Student: The target is an enoyl-CoA hydratase/isomerase from Sphingomonadaceae.

Target sequence: MSINVTLERDHHVAKIHFSKPPHNFACPDLMRQIADALYKVDSDPALRCSVLTSQGRSFCAGADLAGDTAIAGSGGMAAISKLYNQAERMFRRRKPIIAGVQGAAIGAGLGLAMAADFRVADATTRLSANFTRLGFHPGFALTYTLPRLLGEQRASWMMLSSERVKGETALSWGLVDRMVDEGTVAEEALAMAHEIAGNAPLALLAVRRTLMDGTANAAVAAMRREHAEQTALRATADYAEGVASVFERRPAHFIGS

Starting nanobody, numbered sequentially: QVQLQESGGGLVQAGDSLRLSCAASGRTSILIAMGWFRQAPGKEREFVAGILLSVKPTHYADFVKGRFTISRDNVKNTVYLQMNSLKPEDTAVYYCAARSGVGAADDEEAYNYWGQGTQVTVSS

A model of the two together, with the target as the first chain:
């Protein structure tokens, strides 16, 4: 029914668990509550690392935005802007996140997974930047985060082909960091977080600050460009065809307008 | 955020027709599709029909193809299910559902918003 985001402590690890049934679609309010929790973690010197997990079969199967998938002319791009404002807060955080990524991490959901520092997958995990299959453009800073992690060629292939990537391939590409038994991503994410949190907290902050220098600004710049391209593409006939083809479970017929 | 209100249910005889309505209110600009599901006593809820709100495509479950038609009012936030040639097997609670994300019409788990349901009873 409604959004539920909890923040619990386990010694020096913050456990952030979110639920928005049935598919945990990203929306401005969900992202705001996650960002609020991360802000509390940043301001608490006893917390050194976060675990981000979700309830249900999917981590985050896409976006639940006003008009993010609708024909141009709706108020949907304002809601997407609100989503990206909250995502910016996540990119500007100080402390590392380990995400437990069961099931689908698709579109904006992949964006959310990529905003974490590390990802744990299981056999159910499916990752995709499937925007071009819909006649749409990547968002949530994916045009920055994917190439940064995978290199230009794999990221380009993933974003241009809309290829769905499963756990073993994702592990071999470095898209996810660990593969675990089905249903145990949260346990492994917590174990990884405790490995980090056992280290000196001021050193953790300093090292992460050095490694992530400039990345928040780059992610924001990417989201600005992505939003502009999304605004243009939502007005196309091909976008309407992409949406219809998925709705009808049929191949799309794109015409280039 | 979004509220759905079904109407038009009732008791009819086999072979009769019935039209269900679903009015959406609230932040309806976030909706991309609406659909109808039904649940007979003791059975799992199942897809009946769906419609995209911005373009024309509709989709139907095989068991209602040719008998049921889903439509929308272009100026209202209302979706209709015209049910013709009703059978006792069509007896169920009919739920209106709506979604804000792209996906297949029959993917029940993708529907974010649900009405309270309206009873349709088809006597033999």
């Amino acid at each position: 029914m409604s959004i539920n985001v909890t923040l619990e402590r386990d010694h020096h690890v913050a456990k952030i668990h979110f639920s928005k049934p049935p598919h945990n679609f990203a929306c401005p309010d969900l992202m705001r509550q996650i960002a609020d929790a991360l802000y509390k973690v940043d301001s608490d010197p006893a917390l050194r690392c976060s675990v981000l997990t979700s309830q249900g079969r999917s981590f985050c199967a896409g976006a639940d935005l006003a008009g993010d998938t609708a024909i141009a002319g709706s108020g949907g791009m304002a809601a997407i802007s609100k989503l990206y404002n909250q995502a910016e807060r996540m990119f500007r955080r100080r402390k590392p996140i380990i995400a437990g990524v069961q099931g689908a991490a698709i579109g904006a959901g992949l964006g959310l997974a990529m905003a974490a520092d590390f990802r744990v997958a299981d056999a159910t995990t499916r990752l995709s930047a499937n925007f071009t299959r819909l006649g749409f453009h990547p968002g949530f800073a994916l045009t920055y985060t994917l190439p940064r992690l995978l290199g230009e060629q794999r990221a380009s292939w993933m974003m241009l082909s809309s290829e769905r990537v499963k756990g073993e391939t994702a592990l071999s590409w470095g898209l996810v960091d660990r593969m675990v038994d089905e249903g145990t991503v949260a346990e492994e994410a917590l174990a990884m977080a405790h490995e980090i949190a056992g280290n000196a907290p001021l050193a953790l902050l300093a090292v992460r600050r050095t490694l992530m220098d400039g990345t928040a600004n780059a992610a924001v710049a990417a989201m600005r460009r992505e939003h502009a391209e999304q605004t243009a593409l939502r007005a196309t006939a091909d976008y309407a065809e992409g949406v219809a083809s998925v709705f009808e479970r049929r191949p799309a017929h794109f015409i280039g307008s | 955020q979004v509220q759905l209100q079904e109407s038009g249910g009732g008791l009819v005889q086999a072979g009769d027709s019935l039209r269900l309505s679903c009015a959406a209110s609230g932040r309806t600009s976030i909706l991309i599709a609406m659909g109808w599901f039904r649940q007979a006593p003791g059975k799992e809820r199942e897809f009946v029909a769906g419609i995209l709100l911005s373009v024309k495509p509709t989709h139907y479950a095989d068991f209602v193809k040719g008998r049921f038609t889903i439509s929308r009012d272009n100026v209202k936030n209302t979706v209709y299910l015209q049910m013709n040639s009703l059978k006792p097997e069509d007896t169920a609670v009919y739920y209106c559902a709506a979604r804000s994300g792209v996906g297949a019409a029959d993917d029940e788990e993708a529907y974010n918003y649900w009405g309270q349901g309206t009873q349709v009873t088809v006597s033999s």

Tutor: Every structure and change in binding here is a computer prediction, with nothing measured in the lab.

Student: The first design has G to V at position 101 in CDR3, where the glycine only grazes target A63. Does predicted binding improve on the start?

Tutor: Yes, it improves, making this design the incumbent. V101 rests against target F25 and D64, probably supplying nonpolar surface that glycine lacks. That seems to outweigh losing binder V102's contact with target V246 and binder E109's hydrogen bond to target H23.

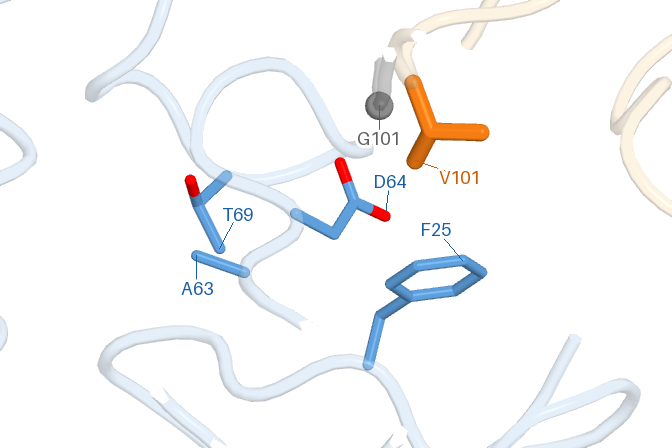
G to V at position 101 near target F25, A63 and D64, with the old side chain gray, the new one orange and target residues blue. These views use one predicted model apiece and draw its polar contacts as dashes; some don't hold up in repeat predictions, and the text doesn't count them.

Student: Take G to P at position 50, A to P at position 105 and Y to K at position 113. G50 skims target F247, A105 lies against it with a backbone-to-backbone hydrogen bond, and Y113 has no consistent contact. Would the incumbent bind worse or better with these?

Tutor: Far worse, by prediction, with no reliable placement on the target. Proline cannot donate a backbone hydrogen bond, which may matter at 105, but the three mutations aren't separated.

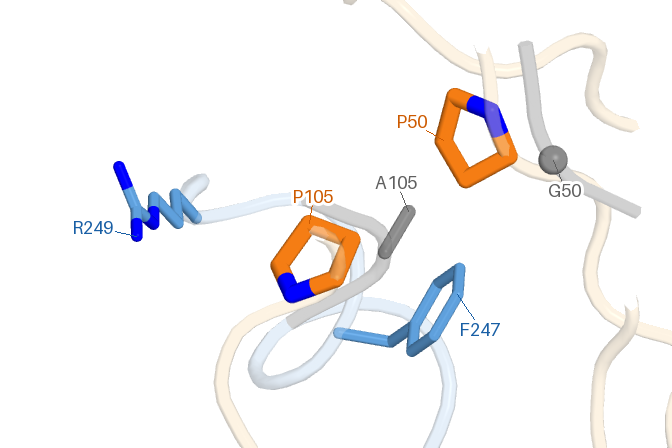
A to P at position 105 and G to P at position 50, with target F247 and R249.

Student: Does E to D at position 109 weaken or strengthen the grip? The glutamate sits against target P22.

Tutor: Neither: the modelled grip is essentially unchanged, so the incumbent stays. D109 touches target P22 and H23 and forms a salt bridge with target R57. The shorter side chain keeps the negative charge, and its added contacts bring no evident gain.

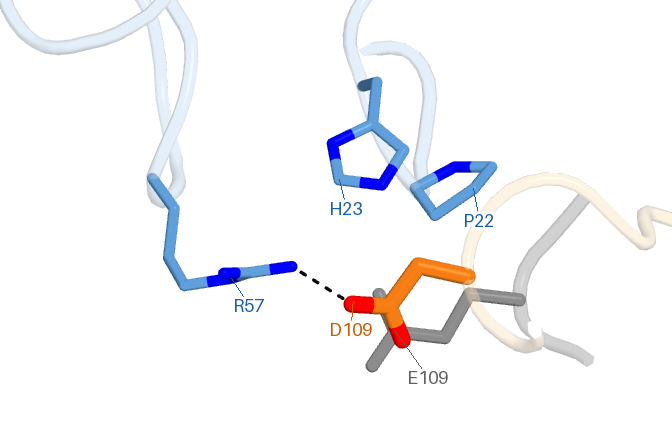
E to D at position 109, with target P22, H23 and R57.

Student: Which way does binding move with A to I at position 104, where alanine meets target R249?

Tutor: Downward, in the prediction. I104 still meets R249 and finds no new partner. A bulky, branched side chain may fit awkwardly here, though the contacts alone don't explain the decline.

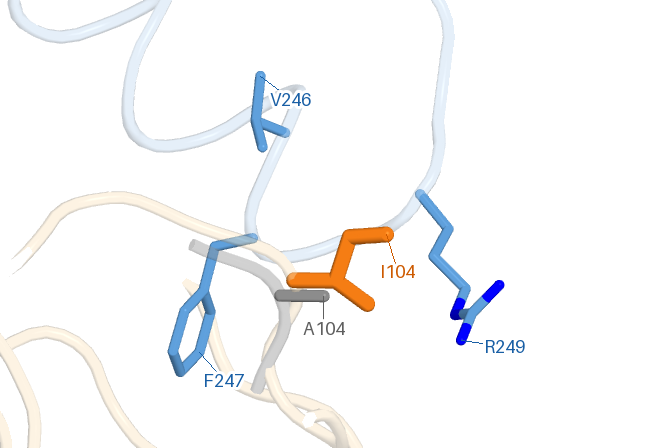
A to I at position 104, with target V246, F247 and R249.

Student: How do you rate I to K at position 51, L to R at position 52 and A to G at position 105? In CDR2, I51 brushes target F247, while L52 nestles against target V243, A244 and F247. A105 touches F247 and hydrogen-bonds to its backbone.

Tutor: Most likely very harmful: the prediction finds no convincing bound arrangement. Arginine brings charge to a nonpolar helical patch, lysine may disturb the nanobody's core, and glycine removes a methyl group beside F247. Any of these could be responsible.

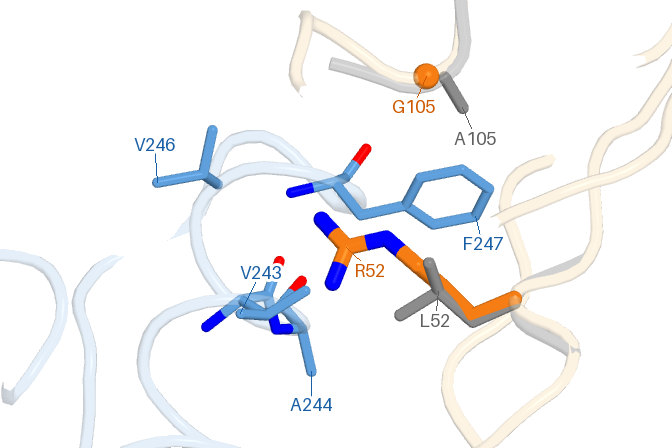
L to R at position 52 and A to G at position 105, laid onto the incumbent's pose, with target V243, A244, V246 and F247.

Student: Consider A to L at position 105 alone, replacing that alanine against target F247. Is binding improved over the incumbent?

Tutor: No, predicted binding declines sharply, and the complex cannot be modelled with confidence. Backbones must come close to hydrogen-bond, probably leaving too little room for leucine. The designs with proline or glycine here also fare badly, consistent with a snug site that suits alanine.

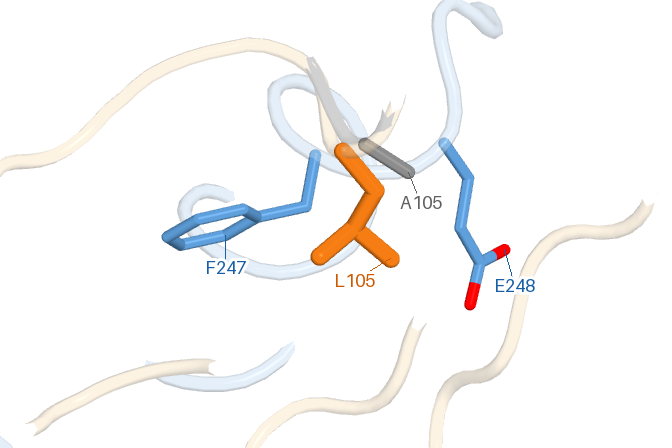
A to L at position 105, with target F247 and E248.

Student: Would A to P at position 104, the alanine beside target R249, make binding worse or better?

Tutor: Neither, as modelled, so the incumbent is kept. P104 retains R249 and also reaches target V246. Its compact ring seems to fit where isoleucine does less well, and the loop apparently tolerates its restricted backbone.

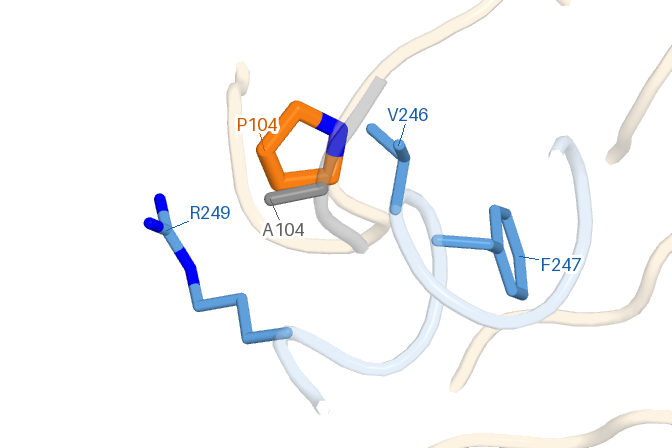
A to P at position 104, with target V246, F247 and R249.

Student: Does D to P at position 107 loosen or tighten the grip? The aspartate makes only glancing contact with target H23.

Tutor: It greatly loosens the predicted grip, leaving no dependable pose. So faint a contact hardly explains that. Proline may distort CDR3 close to binder A105 and D106, which engage target F247 and R249.

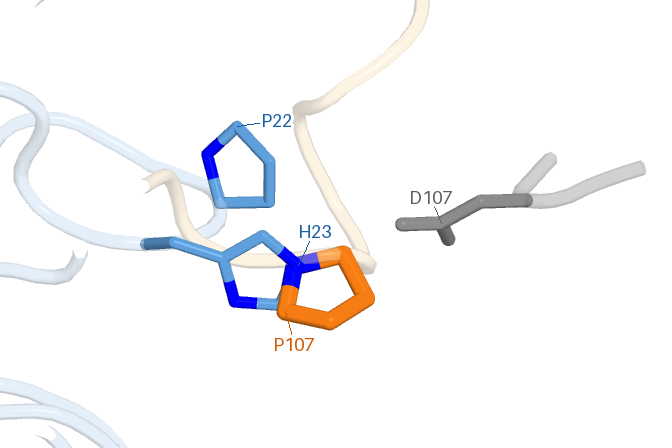
D to P at position 107, laid onto the incumbent's pose, with target P22 and H23.

Student: In CDR1, I30 leans on target A66. What is the direction of any change with I to H at position 30?

Tutor: No change is predicted. H30 leans on A66 too, suggesting that this loop contact doesn't require a strongly hydrophobic side chain.

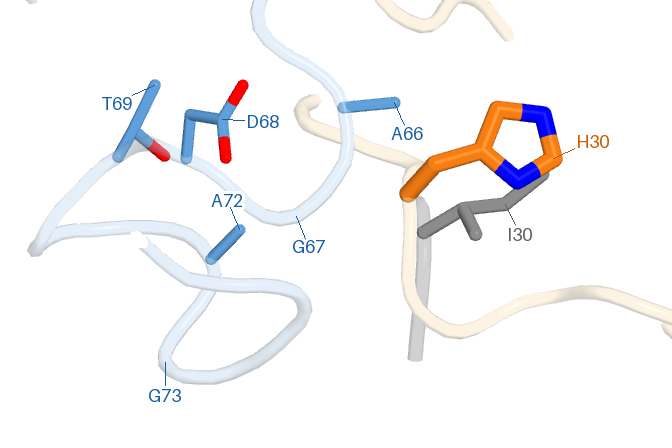
I to H at position 30, with target A66, G67, D68 and T69.

Student: How would you rate Y to W at position 113, where tyrosine has no lasting hold on the target?

Tutor: Most likely neutral for predicted binding. Tryptophan finds no regular partner either, so its larger ring presumably has nothing to offer the interface.

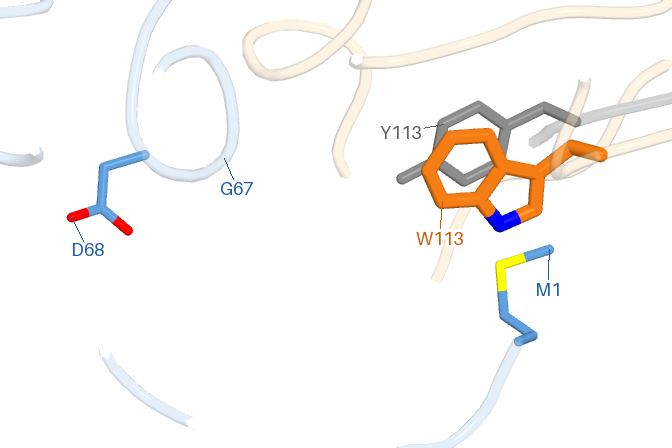
Y to W at position 113, with target M1, G67 and D68.

Student: Take S to I at position 29, A to N at position 104 and Y to T at position 113. Of the old residues, only A104 consistently touches the target, at R249. Does this beat the incumbent?

Tutor: No, predicted binding declines. The nanobody settles in a different position, with I29 grazing target A66 and T113 still unengaged. N104 lies against R249 and hydrogen-bonds to it and to the backbone of target V246. Such bonds may not repay the cost of shedding water, but no mutation can be singled out.

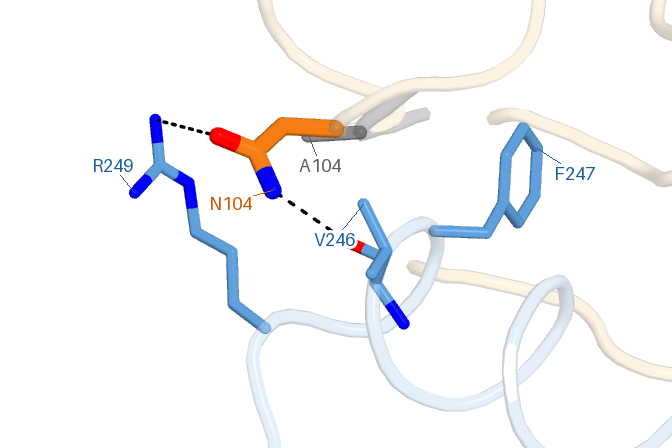
A to N at position 104, with target V246, F247 and R249.

Student: Would I to P at position 51 leave the nanobody worse or better at binding? The isoleucine just brushes target F247.

Tutor: Far worse in the model, which gives no trustworthy complex. This position usually helps anchor the strand leading into CDR2. Proline could disrupt that support and displace binder L52, as the lysine in the earlier design might too.

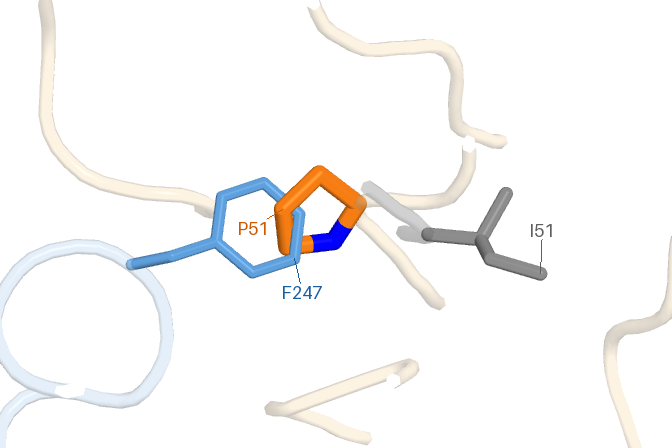
I to P at position 51, laid onto the incumbent's pose, with target F247.

Student: Consider P to V at position 57, S to T at position 100 and A to P at position 104. Binder P57 contacts target A244 and E248, S100 hydrogen-bonds to target D64 and touches A66, and A104 meets R249. Is the grip weaker or stronger?

Tutor: Stronger, by prediction, and this becomes the incumbent, with V101 retained. V57 keeps proline's partners, T100 keeps the D64 bond but loses A66, and P104 adds target V246. Elsewhere, binder V55 gains contact with target I71, and binder H59 with target F247. CDR2 may be seated better. P104 alone is neutral, which points to the other mutations or the combination.

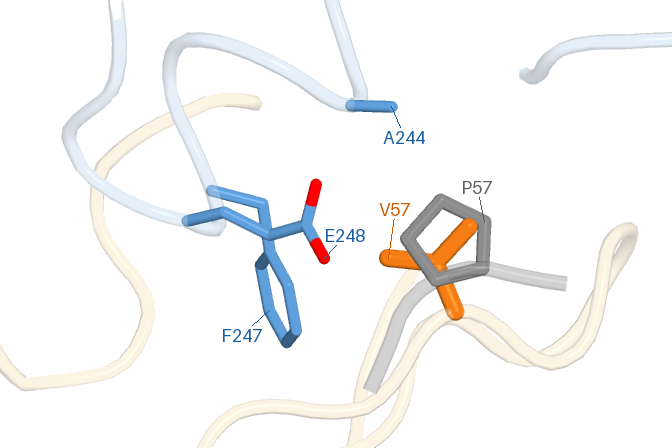
P to V at position 57, with target A244, F247 and E248.

Student: In this incumbent, E109 forms a salt bridge with target R57. Which way does binding go with E to D at position 109?

Tutor: Neither way, as computed, so glutamate stays. D109 preserves the bridge and touches target P22 and H23. Either acid apparently serves beside this arginine.

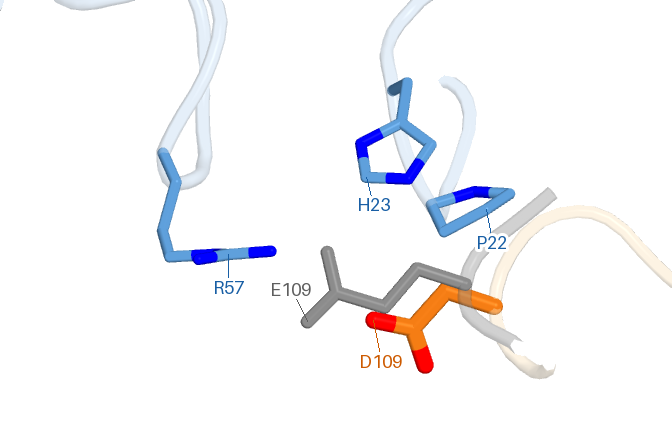
E to D at position 109 in the updated incumbent, with target P22, H23 and R57.

Student: Rate R to Q at position 99, V to I at position 102 and E to D at position 109. Binder R99 has no regular contact, V102 rests on target V243, and E109 pairs with target R57.

Tutor: Most likely harmful, the prediction says. Q99 skims target F247, and I102 spreads across target L134, V243 and V246. D109 touches target H23 but lacks the salt bridge, and binder H59 loses F247. Since D109 alone is neutral, the other mutations or their combination may unsettle the loops.

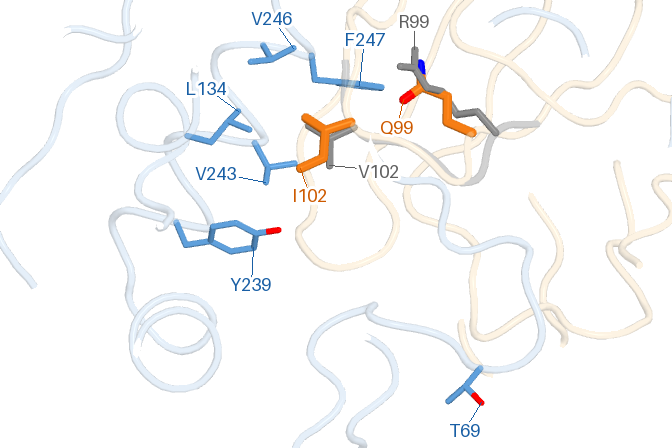
V to I at position 102 and R to Q at position 99, with target L134, V243, V246 and F247.

Student: Take I to L at position 32, E to D at position 109 and A to Y at position 110. I32 lightly touches target T69 and A70, E109 pairs with target R57, and A110 grazes target H23. Does binding improve on the incumbent?

Tutor: No, predicted binding is on a par. L32 and binder S54 reach target I71, Y110 lies against target H23 and F25, and binder R99 meets target F247. However, D109 touches target P22 without the salt bridge, and binder P104 loses target V246. Gains and losses may cancel.

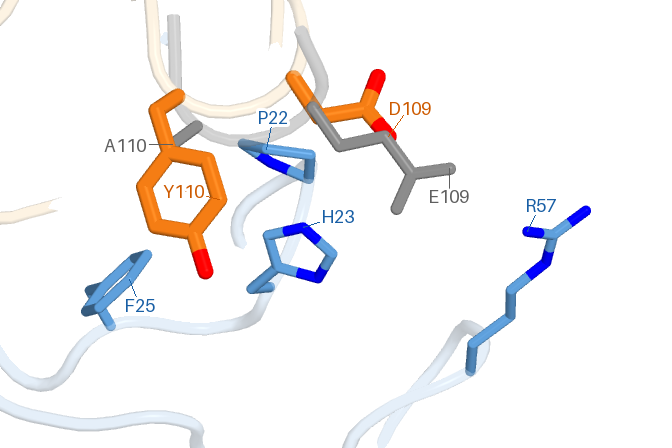
E to D at position 109 and A to Y at position 110, with target P22, H23, F25 and R57.

Student: Which design is best overall?

Tutor: The incumbent, carrying P to V at position 57, S to T at position 100, G to V at position 101 and A to P at position 104. It is predicted to bind far better than the start, with moderate confidence in its interface.

Final sequence: QVQLQESGGGLVQAGDSLRLSCAASGRTSILIAMGWFRQAPGKEREFVAGILLSVKVTHYADFVKGRFTISRDNVKNTVYLQMNSLKPEDTAVYYCAARTVVGPADDEEAYNYWGQGTQVTVSS

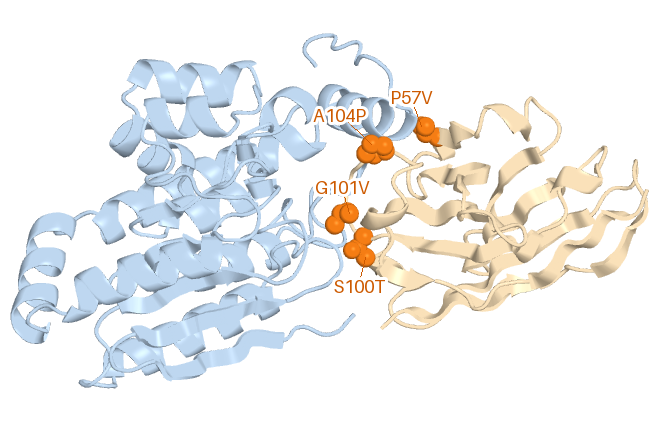
The final complex, with the target pale blue, the binder pale orange and side chains that differ from the start as orange spheres.

Student: What does this target want from a binder?

Tutor: The predictions favor mostly nonpolar cover for the target helix bearing V243, A244 and F247, supplied by binder A33, L52, V57, H59, V102 and A105. Position 105 appears to need a small side chain and its backbone bond to F247, while compact alanine or proline suits 104.

Along the target's loops, they favor valine at binder 101 against F25 and D64, the only gain traced to a single mutation. The best design also keeps a hydroxyl at 100 for target D64, and acids at 106 and 109 for target R249 and R57, though 100 is never tested alone and 106 is never varied. Binder positions 30 and 113 look tolerant.

The predictions disfavor added bulk at 104 or 105, proline at 51 or 107 and, less certainly, positive charge at 51 or 52. Extra contacts seem to help only when the fit around target F247 and the loop shapes supporting it are preserved.